Client: How does an antibody grip a helix where acidic side chains, a lysine and greasy residues lie close together, with polar loops alongside? My target is an HTH gntR-type domain-containing protein from Sporosarcina.

Target: MFIEIDMDSEVPIYIQLMNGLIEAIANGTLQTGNTLPSVRALASDLGINMHTVNKTYRELEKKGLVQIIPKSGTIVQQRTVDEAKLQQFTHLIRPMMAELLANGLTEEQVHQLSSDIMISIKEGDQ

Starting Fv: VH: EVQLQESGAELVRPGTSVKMSCKAAGYTFTNKRLGWVKQRPGHGLEWIGDIRPGNGQTNYNEKFKGKATLTADTSSSTAYMQLSSLTSEDSALYYCARRRYRDNKLKAYWGQGTLVTVSA VL: DIVMTQSPASLSASVGETVTITCRASENIGYDLTWYQQKQGKSPQLLVYNARRLAEGVPSRFSGSGSGTQFSLKINSLQPEDFGSYYCQHDDLQGSTFGTGTKLEIK

Predicted structure:
Amino acid sequence: MFIEIDMDSEVPIYIQLMNGLIEAIANGTLQTGNTLPSVRALASDLGINMHTVNKTYRELEKKGLVQIIPKSGTIVQQRTVDEAKLQQFTHLIRPMMAELLANGLTEEQVHQLSSDIMISIKEGDQ
Amino acid sequence: EVQLQESGAELVRPGTSVKMSCKAAGYTFTNKRLGWVKQRPGHGLEWIGDIRPGNGQTNYNEKFKGKATLTADTSSSTAYMQLSSLTSEDSALYYCARRRYRDNKLKAYWGQGTLVTVSA
Amino acid sequence: DIVMTQSPASLSASVGETVTITCRASENIGYDLTWYQQKQGKSPQLLVYNARRLAEGVPSRFSGSGSGTQFSLKINSLQPEDFGSYYCQHDDLQGSTFGTGTKLEIK
């Protein structure tokens, strides 16, 4: 078991599950070619609705992180990052970077914050 | 609490192989990288490689490809390193090691080391 | 592969002195640099991670600095227990590299 779901959180369950799976891919727990649990099995293990797991897997496929293969399972994809994908990430991150600077963080502090976050993803426990 | 216990010292002949172990406790063995490090007397630390025990995925320092083979047994929570075609340059202390980030702190955990002596 | 080069290779210093050890990476590694201390006959112990963060229990006389390709470990007011070897390390998900090492001796 590598995903914790907080049933009392205001964050929707499918977002929590999606973020947990994204971090597992990012830290190498799930690698290219690995198969995710079936929708039914994961829903049973976590005590959540199958529709929630299915929605999560579909969102991961939209992000290009997995491929859903009917009757065969959901498989972690070989990722490529092109310029269009980088522009998408830039759009998502820009408002947060602006807020950090508006709160008075220096450039060095923003870089250190980023490094702290990345080590927490790479070396954190589930 | 993470604990790494390594196997005992080895005295071996050139041209043979040796297999050492690192028994892990205090964390989910299958989920996280476990690394191996070489230290020769009078030399520094050299990273050999690491393994994710749950799926057997390994990364090797190019210098140790063909020399070291990393495996793991999830049922016993034990990682293994085999060194082949031993020479005197393989005489060293060998550590297993892991890092853990928890409670906003990074910690490093090292075994006590396995001393390998290759005697001509 | 990233090469990590430490300077100096060895250093003699007296108790109470301040010393600086440097680590140079062959390419930009951002802040992803760790410092270890290793005393004779012991396993390495974590001192600093992410270039500047002190590990738990490390005295404040230790400090790390730098980013990119140039990093330093500073030890203010050396104590007898500070003598030993020091290593920098870069570790990412695809591999790891240790620096060449610095031996700190009392004199």

Consultant: It has to match those charges and replace the hydrogen bonds to water that it displaces. Every structure and binding effect here is computed, not measured. H: and L: mark the antibody's heavy and light chains, target residues have no prefix, and numbering is sequential along each chain.

Client: H:G54 has no steady contact, and H:Q57 rests against Q31. Does H:G54->W + H:Q57->N sacrifice binding strength?

Consultant: No, predicted strength improves, and this variant becomes the incumbent, the design to beat. H:W54 lies against F2, L30 and P37. H:N57 keeps the Q31 contact and hydrogen-bonds to N34 and the T29 backbone. The shorter amide may suit this loop, though the pair cannot show which swap matters.

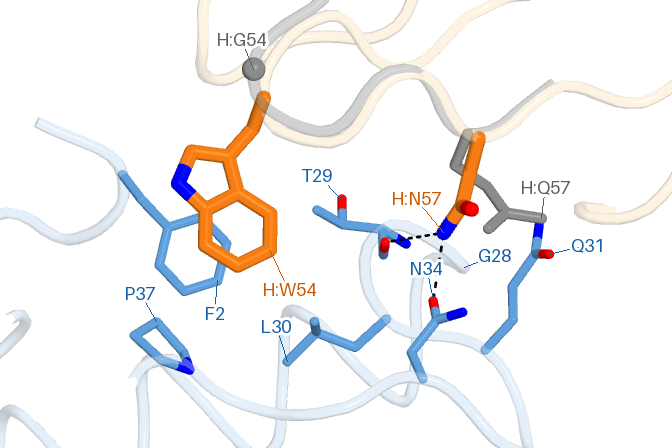
H:G54->W + H:Q57->N near F2, T29, L30 and N34, with the old binder laid onto the new pose; old side chains are gray, new ones orange and target residues blue. Each close-up shows one of several predicted models, with close polar atoms joined by dashes; the text counts only contacts that most of the models share.

Client: H:N57 holds that loop, H:Y101 touches I119, S120 and E123, and L:L93 touches N27 and K122. Assume H:N57->Q + H:Y101->F + L:L93->G were introduced. Is binding predicted to drop?

Consultant: No, it's predicted to stay level, so the incumbent stands. H:Q57 still reaches Q31 and N34, while L:G93 only grazes the target. H:F101 meets D116, I119 and S120, and its backbone bonds to D125, but H:R100 loses its D125 salt bridge. Gains and losses may cancel.

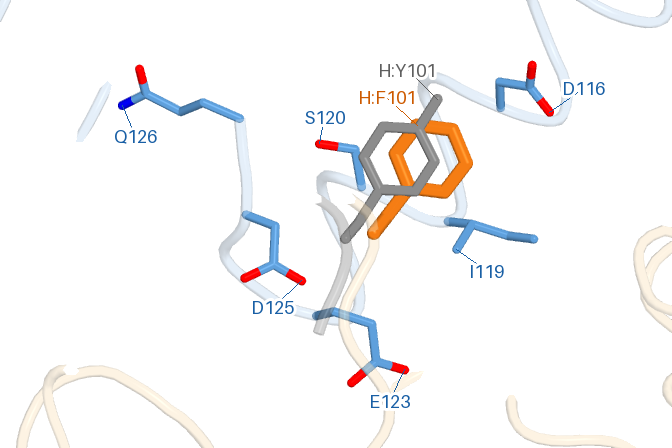
H:Y101->F beside D116, I119, S120, E123 and D125.

Client: H:L106 contacts I119 and E123. L:Y31 bonds to E108 and leans on H111, while L:N50 bonds to D116 and the S115 backbone. Is H:L106->H + L:Y31->S + L:N50->D expected to be affinity-enhancing or affinity-reducing?

Consultant: It is expected to be strongly reducing, and is discarded. No reliable pose emerges, so the new contacts are unknown. Aspartate beside D116 would plausibly be repelled, and the other swaps give up nonpolar surface.

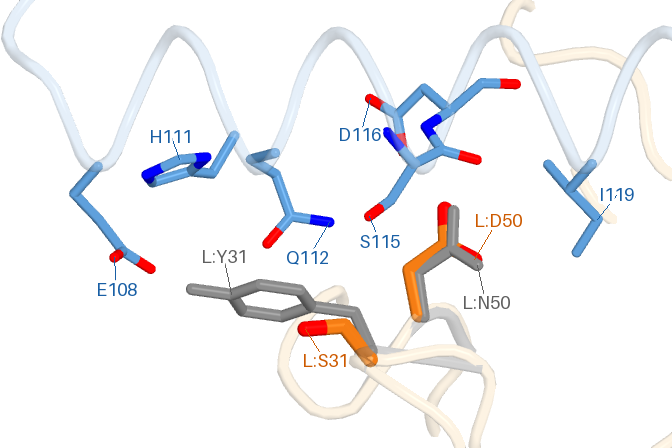
L:N50->D + L:Y31->S laid onto the incumbent's pose near E108, H111, S115 and D116.

Client: H:R100 forms a salt bridge with D125, H:Y101 sits on I119, S120 and E123, and L:N50 bonds to S115 and D116. Is binding enhanced by the H:R100->I + H:Y101->D + L:N50->R variant?

Consultant: No, predicted binding is greatly diminished, with no dependable pose. The heavy-chain swaps remove a positive charge and add a negative one near the target's acidic end, a likely mismatch. Arginine may also be too bulky where L:N50 meets the helix.

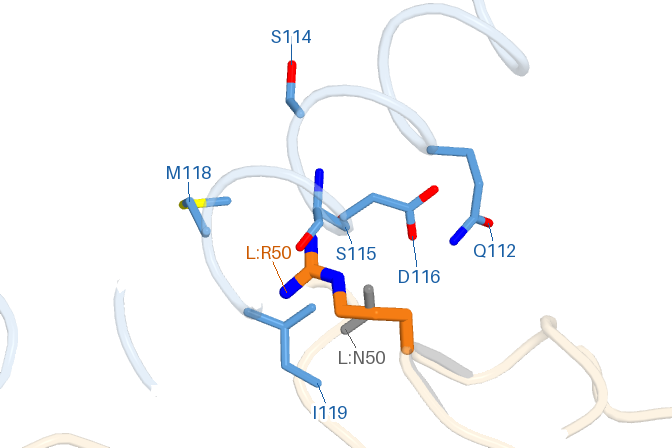
L:N50->R laid onto the incumbent's pose near Q112, S115, D116 and I119.

Client: H:R33 pairs with E123, H:N57 bonds to T29 and N34, and H:Y101 contacts I119, S120 and E123. Does H:R33->G + H:N57->D + H:Y101->F sacrifice binding strength?

Consultant: Yes, much predicted strength is sacrificed, and the antibody cannot be placed with confidence. Phenylalanine also appears in a tolerated variant, so suspicion falls on removing E123's partner or putting an acid against the loop.

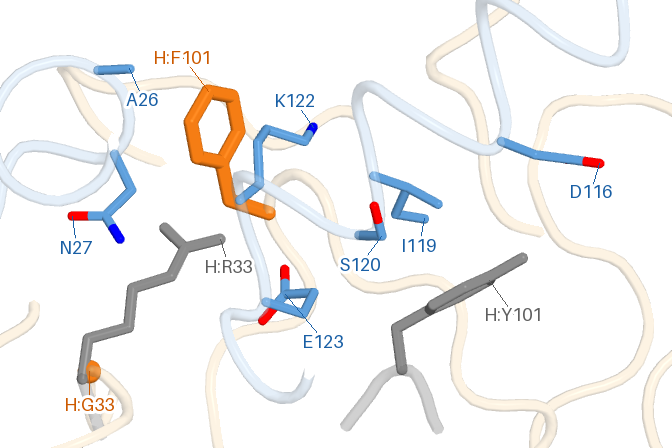
H:R33->G + H:Y101->F laid onto the incumbent's pose near I119, K122 and E123.

Client: H:R52 bonds to the backbones of N27 and G28, and L:R52 pairs with E108. Assume H:R52->T + L:R52->K were introduced. Is binding predicted to drop?

Consultant: No, it's predicted to stay level, and the incumbent remains. L:K52 preserves the salt bridge. H:T52 touches T29 without arginine's backbone bonds, while H:N31 and H:W54 gain hydrogen bonds to T29, which may compensate.

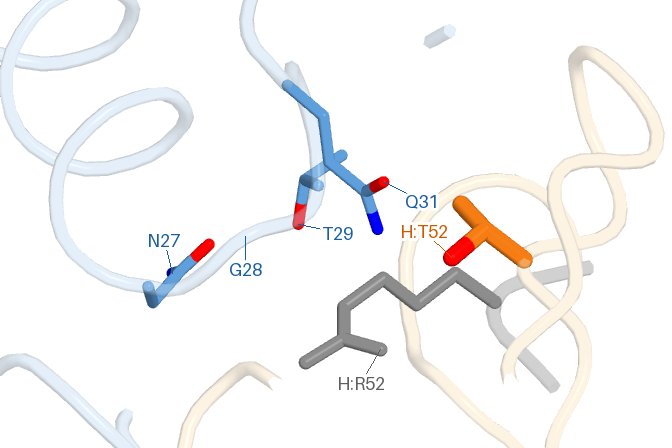
H:R52->T beside N27, G28, T29 and Q31.

Client: H:K32 touches G124 and D125, L:D91 bonds through its backbone to K122 but sits near the like-charged E123, and L:L93 contacts N27 and K122. Is H:K32->R + L:D91->Y + L:L93->Q expected to enhance or reduce affinity?

Consultant: It is expected to reduce it sharply. H:R32 pairs with D125 and L:Y91 lies against E123, but L:Q93 retains only N27, and the salt bridge from H:R33 to E123 disappears. The bulky tyrosine may disturb the charge network around K122 and E123, although its effect is not isolated.

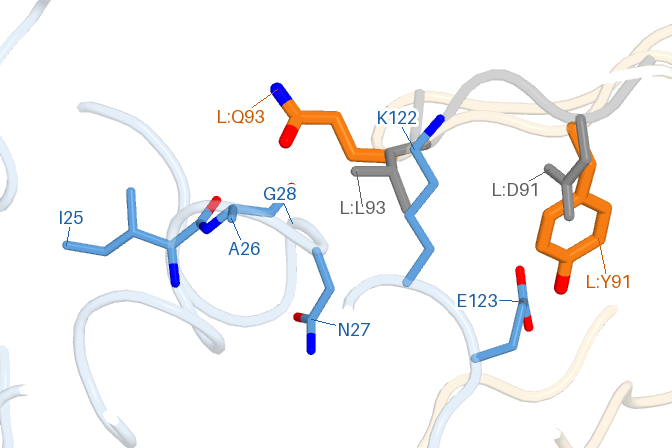
L:D91->Y + L:L93->Q near N27, K122 and E123.

Client: H:N55 bonds to the T29 backbone, H:T58 has no steady contact, and H:Y101 still touches I119, S120 and E123. Is binding enhanced by H:N55->T + H:T58->S + H:Y101->F?

Consultant: Yes, predicted binding is enhanced, and all three swaps join the incumbent. H:T55 keeps the backbone bond and also nestles against T29, while H:S58 brushes Q31. H:F101 again reaches D116 and bonds to D125 as H:R100 lets go. Threonine's branched side chain may fit the loop more snugly, but the credit belongs to the group.

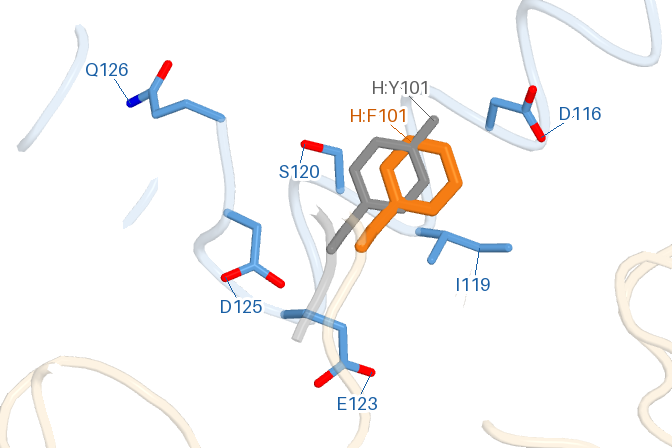
H:Y101->F near D116, I119, S120, E123 and D125.

Client: H:W54 now rests on M1, T29 and L30. Does H:W54->G alone sacrifice binding strength?

Consultant: No, predicted strength is preserved, though the incumbent keeps tryptophan. Glycine makes no steady contact, so the ring apparently adds little despite the surface it covers. That hints that H:Q57->N matters more in their shared gain.

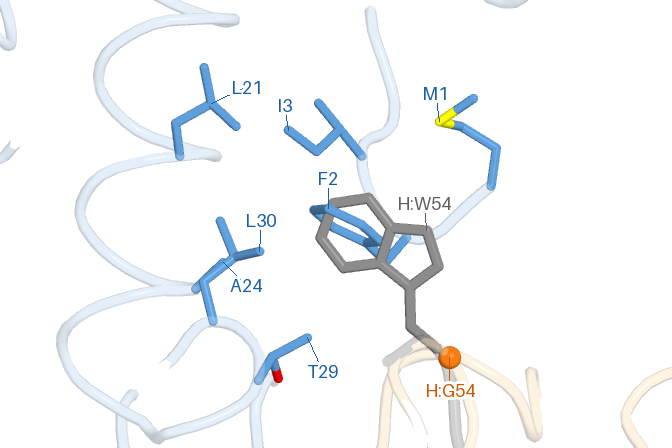
H:W54->G near M1, F2, T29 and L30.

Client: L:L93 touches N27 and K122. Assume L:L93->F were introduced. Is binding predicted to drop?

Consultant: No, it's predicted to rise, making this the incumbent. L:F93 keeps both contacts and adds A26, M118 and I121, while H:R33 and H:R52 gain contacts with K122. This lone swap earns the credit, probably because the larger ring reaches a nonpolar patch that leucine misses.

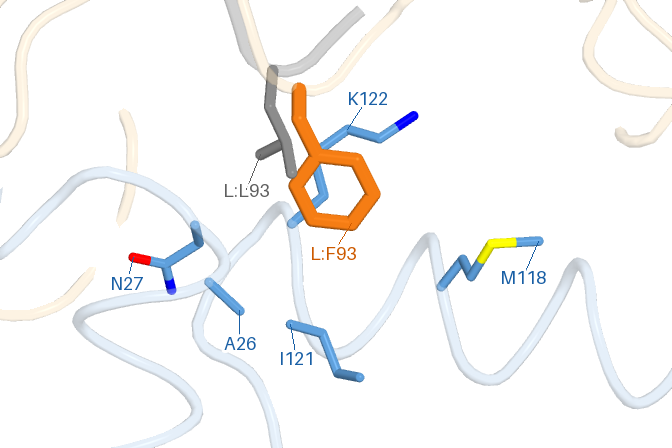
L:L93->F among A26, N27, M118, I121 and K122.

Client: In this incumbent, H:W54 covers M1, T29, L30 and P37. Is H:W54->G expected to be affinity-enhancing or affinity-reducing here?

Consultant: It is expected to be neither, so tryptophan stays. Its contacts vanish in the variant, while H:N31 bonds to E4 and H:T55 touches F2. Neighbours may take up the slack, and again the ring looks dispensable.

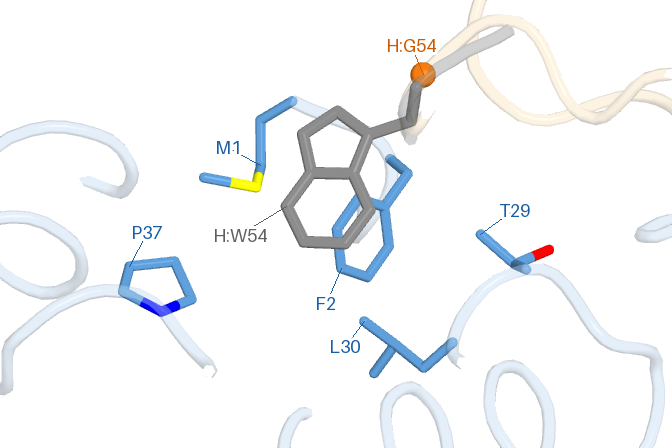
H:W54->G near M1, F2, T29, L30 and P37.

Client: H:R98 pairs with D125, L:D92 skims K122, and L:F93 covers the patch around M118 and I121. Is binding enhanced by H:R98->I + L:D92->G + L:F93->L?

Consultant: No, predicted binding is diminished. H:I98 has no steady contact, L:G92 still only skims K122, and L:L93 falls back to N27 and K122. Undoing the phenylalanine likely explains part of the loss, and the missing salt bridge may add to it.

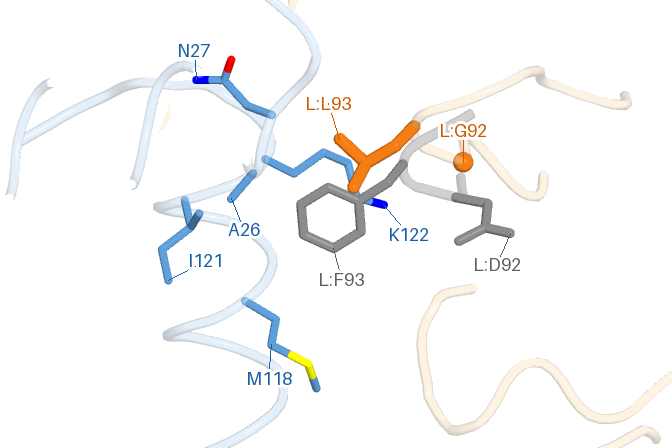
L:D92->G + L:F93->L near A26, N27, M118, I121 and K122.

Client: H:N31 bonds to the F2 backbone, H:R52 to the backbones of N27 and K122, and L:N50 to Q112 and D116. Does H:N31->I + H:R52->E + L:N50->F sacrifice binding strength?

Consultant: Yes, predicted strength falls steeply, leaving no trustworthy pose to inspect. All three swaps remove side-chain hydrogen-bond donors. Since an earlier variant tolerates threonine at H:52, losing arginine is a weaker explanation than introducing an acid there or replacing the amides with greasy groups.

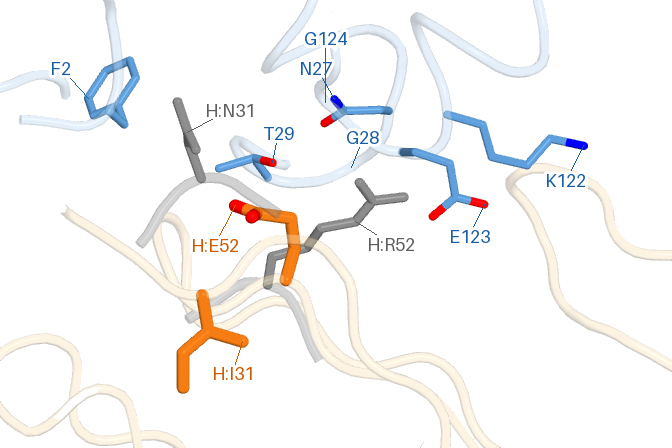
H:N31->I + H:R52->E laid onto the incumbent's pose near F2, N27, T29 and K122.

Client: H:R33 touches K122 and pairs with E123, H:L106 now just brushes I119, and L:D91 bonds to K122 beside E123. Assume H:R33->E + H:L106->I + L:D91->T were introduced. Is binding predicted to drop?

Consultant: Yes, it's predicted to drop a long way, and the bound arrangement is uncertain. Glutamate at H:33 would plausibly turn attraction to E123 into repulsion, though the other swaps may contribute.

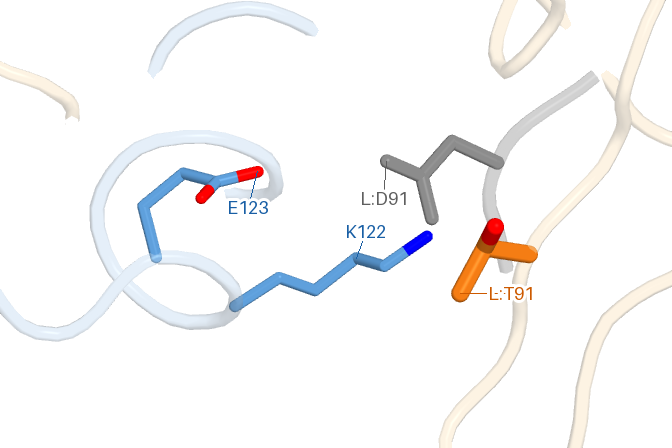
L:D91->T laid onto the incumbent's pose beside K122 and E123.

Client: Which design comes out best overall?

Consultant: The one carrying H:G54->W + H:N55->T + H:Q57->N + H:T58->S + H:Y101->F + L:L93->F. It is predicted to bind far better than the start, with a confidently modelled interface.

Its sequence: VH: EVQLQESGAELVRPGTSVKMSCKAAGYTFTNKRLGWVKQRPGHGLEWIGDIRPWTGNSNYNEKFKGKATLTADTSSSTAYMQLSSLTSEDSALYYCARRRFRDNKLKAYWGQGTLVTVSA VL: DIVMTQSPASLSASVGETVTITCRASENIGYDLTWYQQKQGKSPQLLVYNARRLAEGVPSRFSGSGSGTQFSLKINSLQPEDFGSYYCQHDDFQGSTFGTGTKLEIK

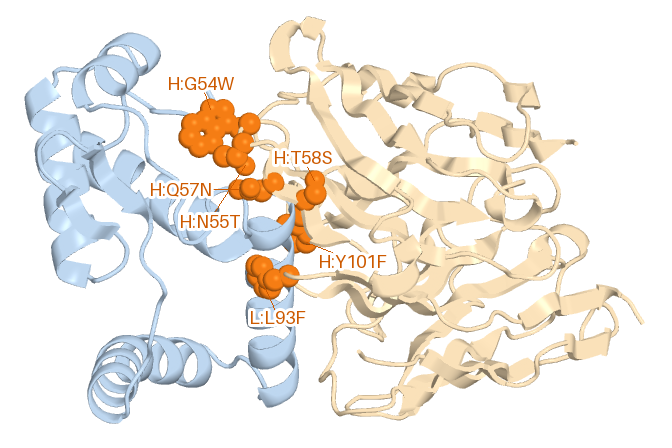
The whole final complex, with the target pale blue, the binder pale orange and side chains that differ from the start as orange spheres.

Client: What does this target want from a binder?

Consultant: The predictions most clearly favor phenylalanine at L:93, reaching A26, M118 and I121. With less certainty about each position, they favor compact polar residues at H:55 and H:57 along the T29 loop, an aromatic ring at H:101 over I119, and a small amide at L:50 beside D116. The best design also matches charges: H:R33 and H:R99 meet E123, H:K32 and H:R98 meet D125, L:R52 meets E108, L:R53 meets D116, and L:D32 meets K122. Bulk at H:54 appears optional.

The predictions argue against adding acids opposite the acidic helix or the neighbouring loop, and against replacing H:R33, L:N50 or L:D91, even though that aspartate sits near a like charge. Those cautions all come from combined swaps, so they identify suspects without proving individual causes.